Designing a minibinder against a MerR-type domain protein

We begin with an 84-residue minibinder that cannot be placed on its target with any confidence. The target is an HTH merR-type domain-containing protein from Pseudomonadota, and the sequence shown may be just one domain of it.

Starting design: SDEFRRRLEELRERYKDDSFRVRSFFYLLANNFMLSIGEDLIVYPSKDSFKVKDSDGNVLVEVYDPKDIEIAKRLYEIFKDERQ

Target: MPGFAVIQFTQDQMRALTGVSSETVRHWRKTIPYLATKTGKAARFSFADLVGLAVTHELVNSLGVHIGTISGGVDTLFRLLEESAAPVLEGGIAIITPTAASVCDSGSWGIDPSASPTLAIPLNPLISRLQQHVLPVAPSPSQTSLPFPPEAVRSRA

Predicted starting complex, target first:
């Protein structure tokens, strides 16, 4: 049951919503096969992609994990999120290891004492950050004209 | 414009108590519309769907859920009116 909604974002839109720089994504494309195909002006990112990028950004920047160490798990996460809209849209906890990933309901999450070390990233705070107001007050609003063609839309000044 | 911001804020308030899925859809679609500066987009609003394509014919937005259609149409009207 794919897609009750399909929304695609350009690379510029992805940067604005996630805060992940183009340089960082270029670096990650070298180690994460899922991202390697998302290059150039024609690259498009789904909402699931934005969530996957946000999780990866937390692992690298907040937890200090080297991308090469977790690239297999992160690649799996991107593919899992792309295949299923429900965990992405309803939230949950992303569970990531160097080679695998899953998403579980927050009510069912727990430490398995027999499992290898894992990283757990709650999705709802990240999804909430992606939900920032469409008219953000501070950074980089375009104060110049917004030259949409007749059917296009304009960002707030 | 102040009217544009006011209308968006009113629309945001309309959905503030809906499910996480609905609120997430609203914000992401609004950001998609806001961030489409300089792109030629073709919008197909209808009773049973809402679609947006780029100038190359690629589908950028395609929704069929009645709630998502409602949200998309209301956002489109606000952004369309701000156009001119």
């Amino acid at each position: 049951m794919p897609g009750f909604a399909v929304i695609q974002f350009t690379q510029d839109q992805m940067r604005a919503l996630t805060g992940v720089s183009s340089e960082t994504v270029r670096h990650w494309r070298k180690t994460i096969p899922y991202l390697a195909t998302k290059t150039g002006k024609a690259a498009r990112f789904s909402f699931a992609d934005l969530v996957g990028l946000a999780v990866t950004h937390e692992l690298v920047n907040s937890l200090g994990v080297h991308i090469g160490t977790i690239s297999g798990g992160v690649d799996t996460l991107f593919r899992l999120l792309e295949e299923s809209a429900a965990p992405v849209l309803e939230g949950g906890i992303a569970i990531i290891t160097p080679t695998a990933a899953s998403v579980c309901d927050s009510g069912s999450w727990g430490i398995d004492p027999s499992a290898s070390p894992t990283l757990a990233i709650p999705l709802n705070p990240l999804i909430s950050r992606l939900q920032q107001h469409v008219l953000p007050v501070a950074p980089s609003p375009s104060q110049t004209s917004l030259p949409f063609p007749p059917e296009a839309v304009r960002s707030r000044a | 414009s102040d009217e544009f911001r006011r209308r968006l804020e009113e629309l945001r308030e309309r959905y503030k108590d809906d499910s996480f899925r609905v609120r997430s859809f609203f914000y992401l679609l609004a950001n998609n519309f806001m961030l489409s500066i300089g792109e030629d987009l073709i919008v197909y609003p209808s009773k049973d769907s809402f679609k947006v394509k780029d100038s190359d014919g690629n589908v950028l937005v395609e929704v069929y859920d009645p709630k998502d259609i409602e949200i998309a149409k209301r956002l489109y009207e606000i952004f369309k009116d701000e156009r001119q």

All structures and binding changes here are computed, not measured. Each variant is compared with its parent, the best design up to that point.

Problem: Would the N32F variant be a stronger or a weaker candidate for binding the target?

Solution: Stronger, by prediction. The binder now has a definite pose, with F32, in its second helix, resting against target I7 and F9. Replacing a polar amide with an aromatic ring plausibly supplies an anchor on this hydrophobic patch. We keep N32F.

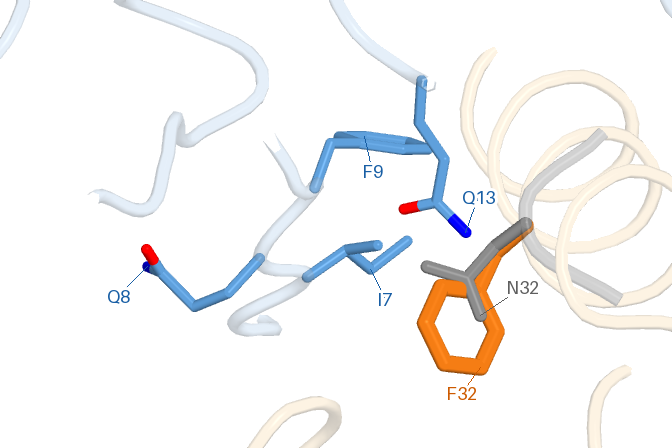
N32F, with the old side chain in gray, the new one in orange, and target I7, Q8, F9 and Q13 in blue. Dashes in these pictures mark polar contacts in a single prediction; some don't hold up in repeat predictions, and the text doesn't count them.

Problem: What happens to binding if we go with L29Y?

Solution: Predicted binding gets much weaker. In the parent, L29 of helix 2 lies against target I7; with tyrosine, no reliable pose emerges. The longer, rigid side chain may not fit where leucine does, so L29 stays.

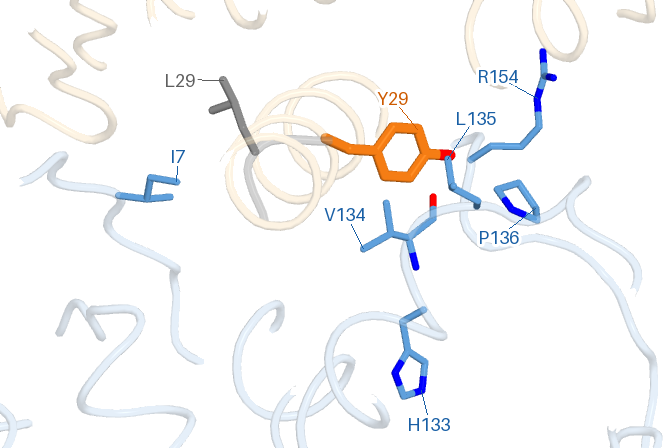
L29Y laid onto the parent's pose, with target I7, V134 and L135.

Problem: Is the F25Y variant better, worse or a tie?

Solution: A computed tie. F25 in helix 2 touches target A5 and I7, whereas tyrosine retains only A5. The added hydroxyl seems tolerated but brings no advantage, and we keep phenylalanine.

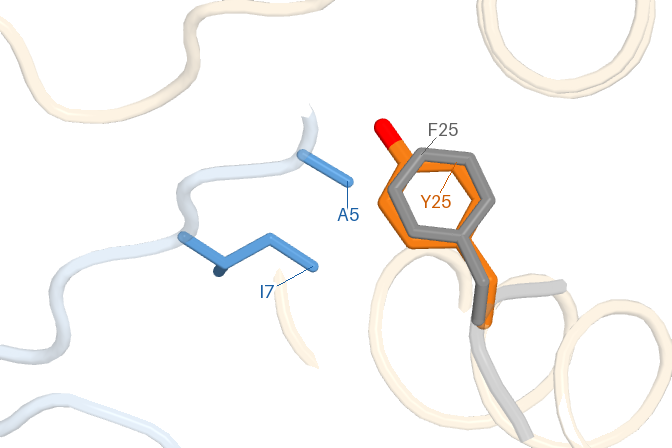
F25Y beside target A5 and I7.

Problem: Is the I37F variant worth pursuing?

Solution: Not for binding, which is predicted to be about the same. The binder's loop residue I37 leans on target R154 and S155. Phenylalanine finds no lasting partner and the pose shifts, suggesting that those contacts contribute little. The parent stands.

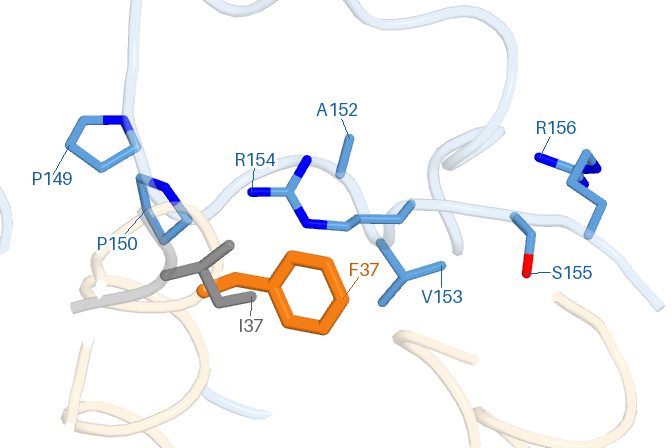
I37F with target V153, R154 and S155.

Problem: Is the N31F variant likely to gain or lose affinity?

Solution: It is expected to lose affinity. N31 in helix 2 sits against target L17 and V134 and hydrogen-bonds to the backbone of target L130 and V134. A phenyl ring cannot make those bonds, which may be why the pose becomes uncertain. We keep N31.

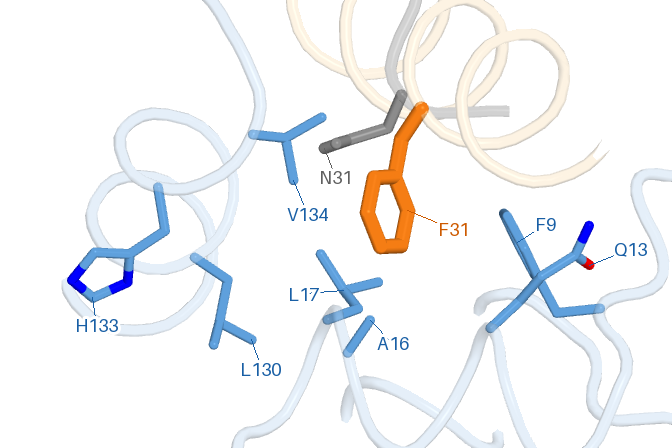
N31F among target L17, L130, H133 and V134.

Problem: Can you tell whether F4D improves the binder's affinity?

Solution: Modelled affinity holds roughly steady. Neither phenylalanine nor aspartate at this position in the binder's first helix keeps contact with the target. The pose moves without benefit, and the mutation is left behind.

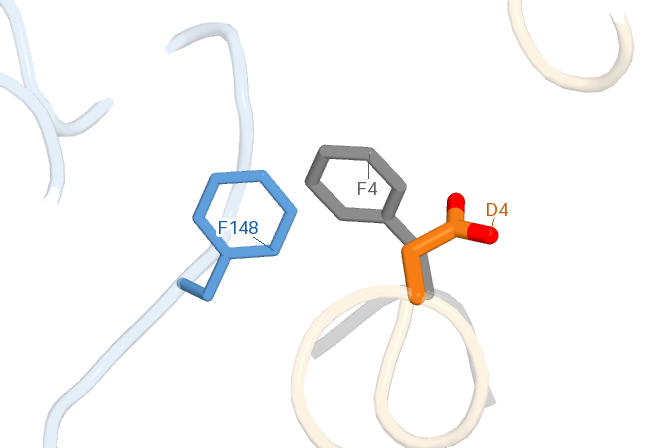
F4D, with the parent laid onto the new pose and target F148 shown.

Problem: Would S24Y make a stronger or a weaker candidate?

Solution: Weaker, the prediction says. The small S24 of helix 2 hydrogen-bonds to target Q131, while the tyrosine variant has no dependable placement. Its ring probably crowds the site and carries the hydroxyl too far out. Serine stays.

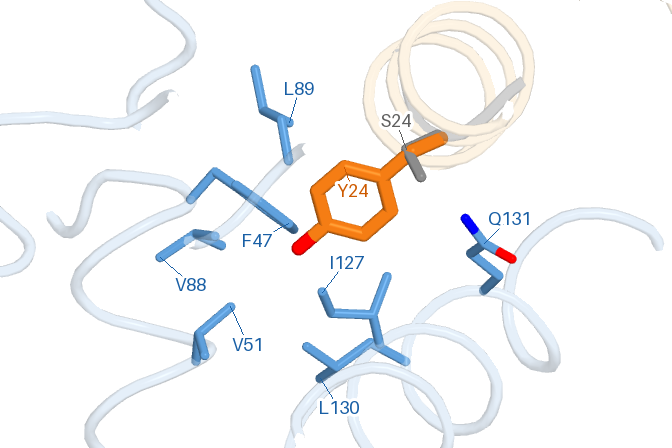
S24Y laid onto the parent's pose, with target F47, I127 and Q131.

Problem: What happens to binding with N31V?

Solution: Computed binding weakens, and the pose is again uncertain. Valine is compact, so bulk alone cannot account for both results here. Like phenylalanine, it lacks the amide that bonds to the backbone of target L130 and V134, which is the likelier common cause. N31 remains.

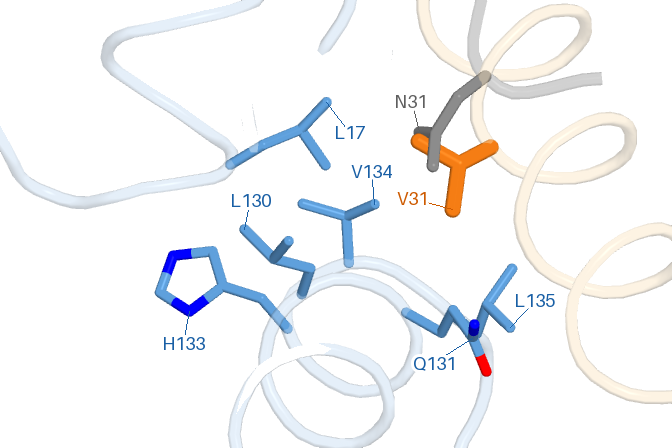
N31V with target L17, L130, Q131 and V134.

Problem: How would you tag L60V: better, worse or tie?

Solution: Better, and by a large predicted margin. Position 60, in the binder's third strand, makes a backbone-to-backbone hydrogen bond with target Q8 both before and after, so the contacts do not explain the gain. Valine's branched side chain favors strands and may steady the pairing. L60V joins N32F in the parent.

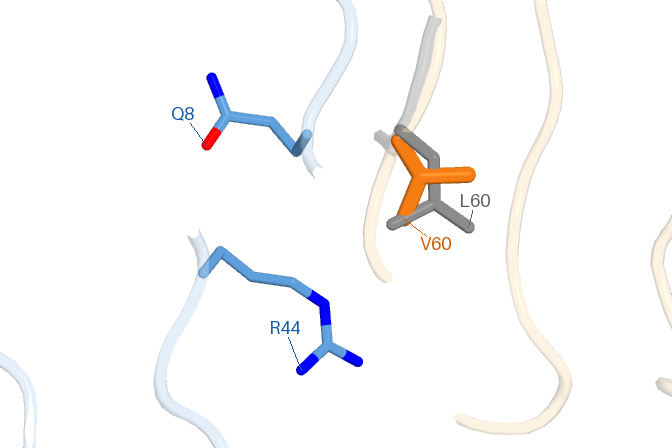
L60V near target Q8 and R44.

Problem: Is R21E worth pursuing for binding?

Solution: Yes, it is predicted to bind better. R21 in helix 2 only grazes target F4 and L89, whereas glutamate settles against target A86 and P87. The pose shifts, and binder F20 gives up its contact with target L89. The shorter side chain or reversed charge may seat the helix better, although E21 forms no salt bridge with the target. We carry R21E forward.

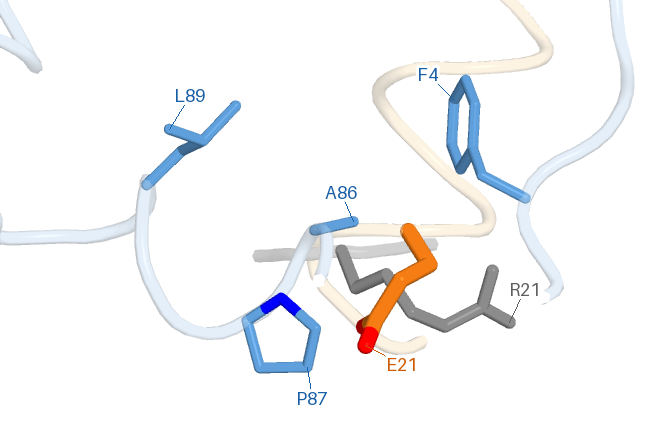
R21E with target F4, A86, P87 and L89.

Problem: Should we expect S1D to gain or lose affinity?

Solution: The prediction is a loss. The binder's first residue has no persistent target contact as either serine or aspartate. The pose changes, but the contacts offer no explanation, and we retain serine.

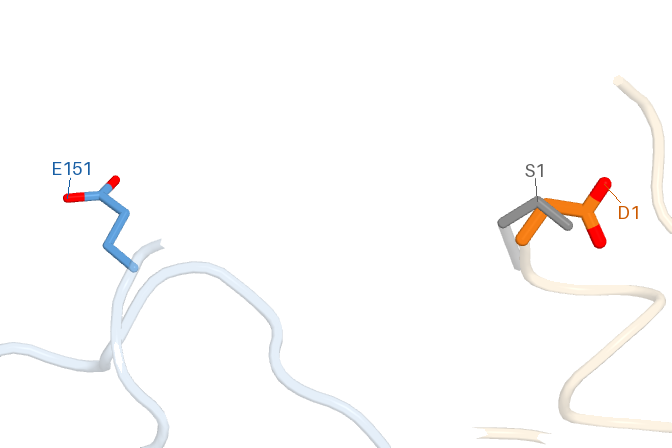
S1D with target E151.

Problem: Does I37Y improve affinity for the target?

Solution: No, modelled affinity drops. In the current parent, loop residue I37 has no stable hold on the target. Tyrosine reaches target V153, but the pose shifts too, perhaps at a cost greater than the new contact repays. We keep isoleucine.

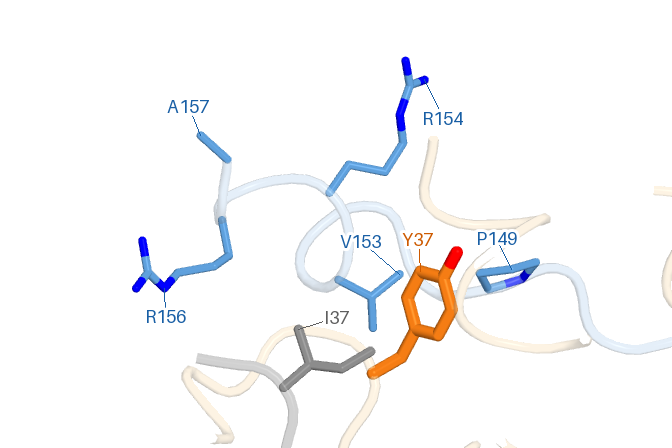
I37Y with target P149, V153 and R154.

Problem: Would the L28I variant be a stronger or a weaker candidate?

Solution: Neither; it is predicted to be about equivalent. L28 in helix 2 meets target F4 and F47, while isoleucine meets target I7, F9 and F47. This looks like an even trade of hydrophobic contacts, and leucine stays.

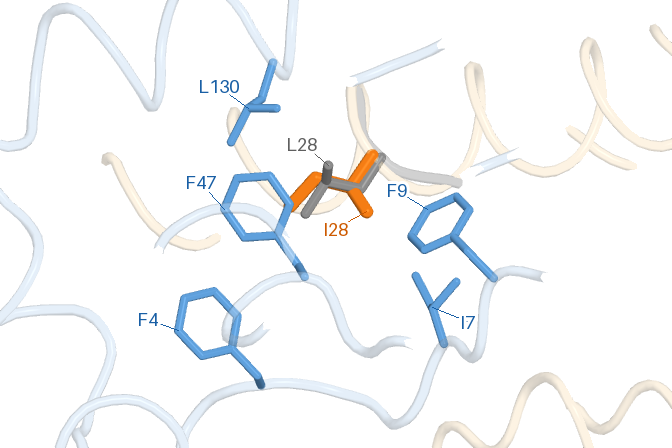
L28I among target F4, I7, F9 and F47.

Problem: What happens to binding if we choose I37P?

Solution: Very little, as computed. Proline, like isoleucine, makes no sustained target contact from this loop. Elsewhere, binder L28 gains contact with target F9, and binder F32 gains packing and a backbone hydrogen bond with target Q13. These additions yield no clear advantage, so the parent is unchanged.

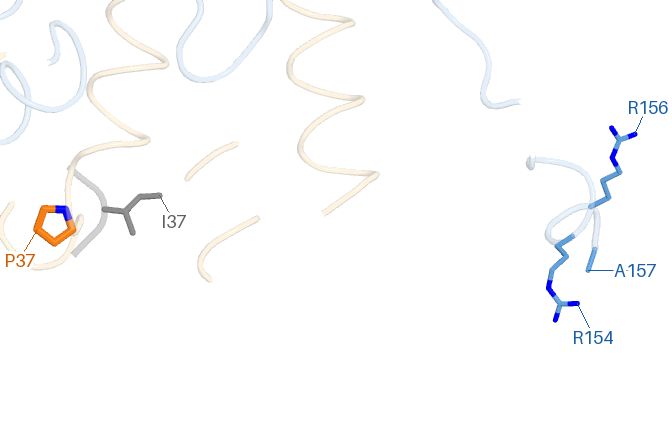
I37P with target R154, R156 and A157.

Problem: Better, worse or tie for M34L?

Solution: Far worse, by prediction. M34 in helix 2 rests on target V134; leucine loses that contact and the binder shifts. Both side chains are hydrophobic, so methionine's extra reach and flexibility may be what matters. We keep M34.

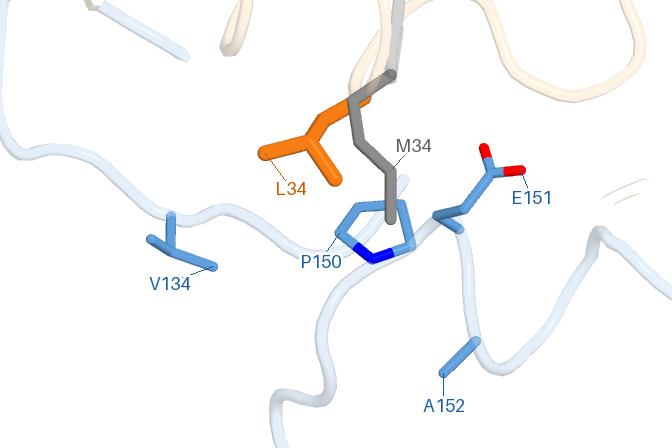
M34L with target V134, P150, E151 and A152.

Problem: Is the S24N variant worth pursuing?

Solution: Yes, its predicted binding is better. Asparagine preserves serine's hydrogen bond to target Q131 and lies against target F47 in place of target F4. Taken with the tyrosine result, this suggests room for a modestly larger polar side chain, though not a bulky ring. S24N enters the parent.

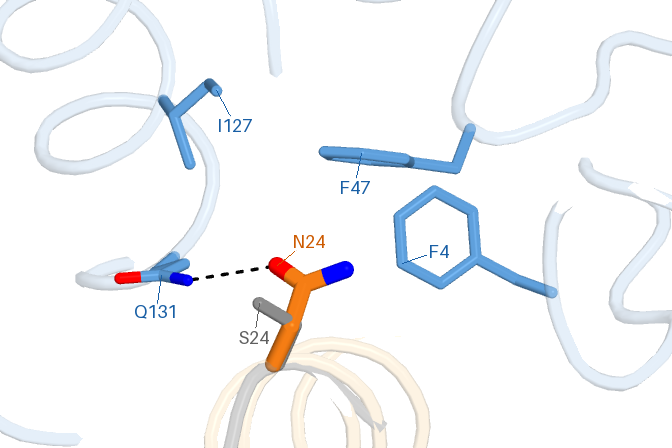
S24N with target F4, F47, I127 and Q131.

Problem: Is V61Y likely to gain or lose affinity?

Solution: It is expected to lose a great deal. V61 in strand 3 only brushes target V6 and I7, yet tyrosine leaves the binder without a convincing pose. A large ring might obstruct the backbone pairing next door, between binder V60 and target Q8. Valine stays.

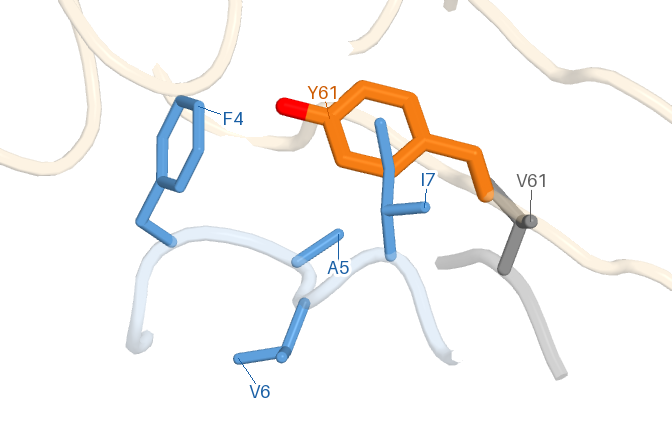
V61Y beside target F4, A5, V6 and I7.

The best design overall is R21E+S24N+N32F+L60V, which has a confidently modelled interface and is predicted to bind far better than the start.

Final design: SDEFRRRLEELRERYKDDSFEVRNFFYLLANFFMLSIGEDLIVYPSKDSFKVKDSDGNVVVEVYDPKDIEIAKRLYEIFKDERQ

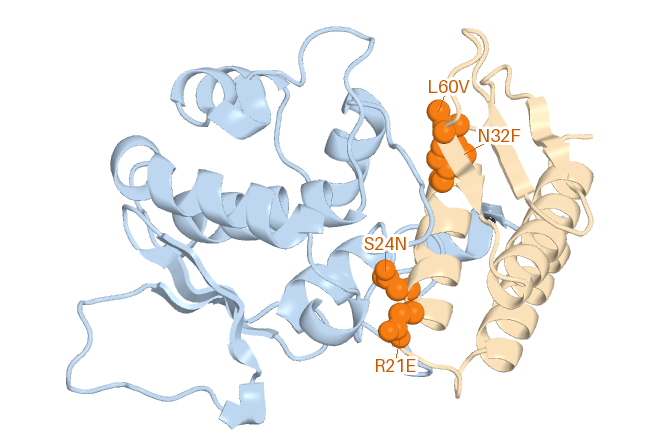
The final complex, with the target in pale blue, the binder in pale orange and the side chains that differ from the start as orange spheres.

What, then, does this target want? The predictions favor a binder whose second helix carries most of the interface, largely through hydrophobic side chains. Binder F25, L29 and F32 gather around target I7, with the ring of F32 also covering target F9. Binder L28, where isoleucine also serves, meets target F47, and the long, flexible M34 reaches target V134. Binder F20, F26, Y27 and L35 extend this surface, and L8 and R12 of helix 1 lie against target L135, though none of these is tested by mutation.

Within that surface, the predictions favor compact amides: binder N24 bonds to target Q131, and binder N31 to the backbone of target L130, Q131 and V134. At binder position 21, beside target A86 and P87, they prefer glutamate to arginine. They also favor valine at position 60, in a strand where binder V60 and E62 pair with the backbone of target Q8 and V6. Modelled salt bridges join binder R23 to target E90 and binder D54 to target R44.

The changes to avoid, by these predictions, are tyrosine at binder positions 24, 29, 37 or 61, a hydrophobic replacement for N31, leucine at 34 and aspartate at 1. Extra contacts alone promise little: reaching from position 37 to the target's C-terminal stretch brings no predicted gain.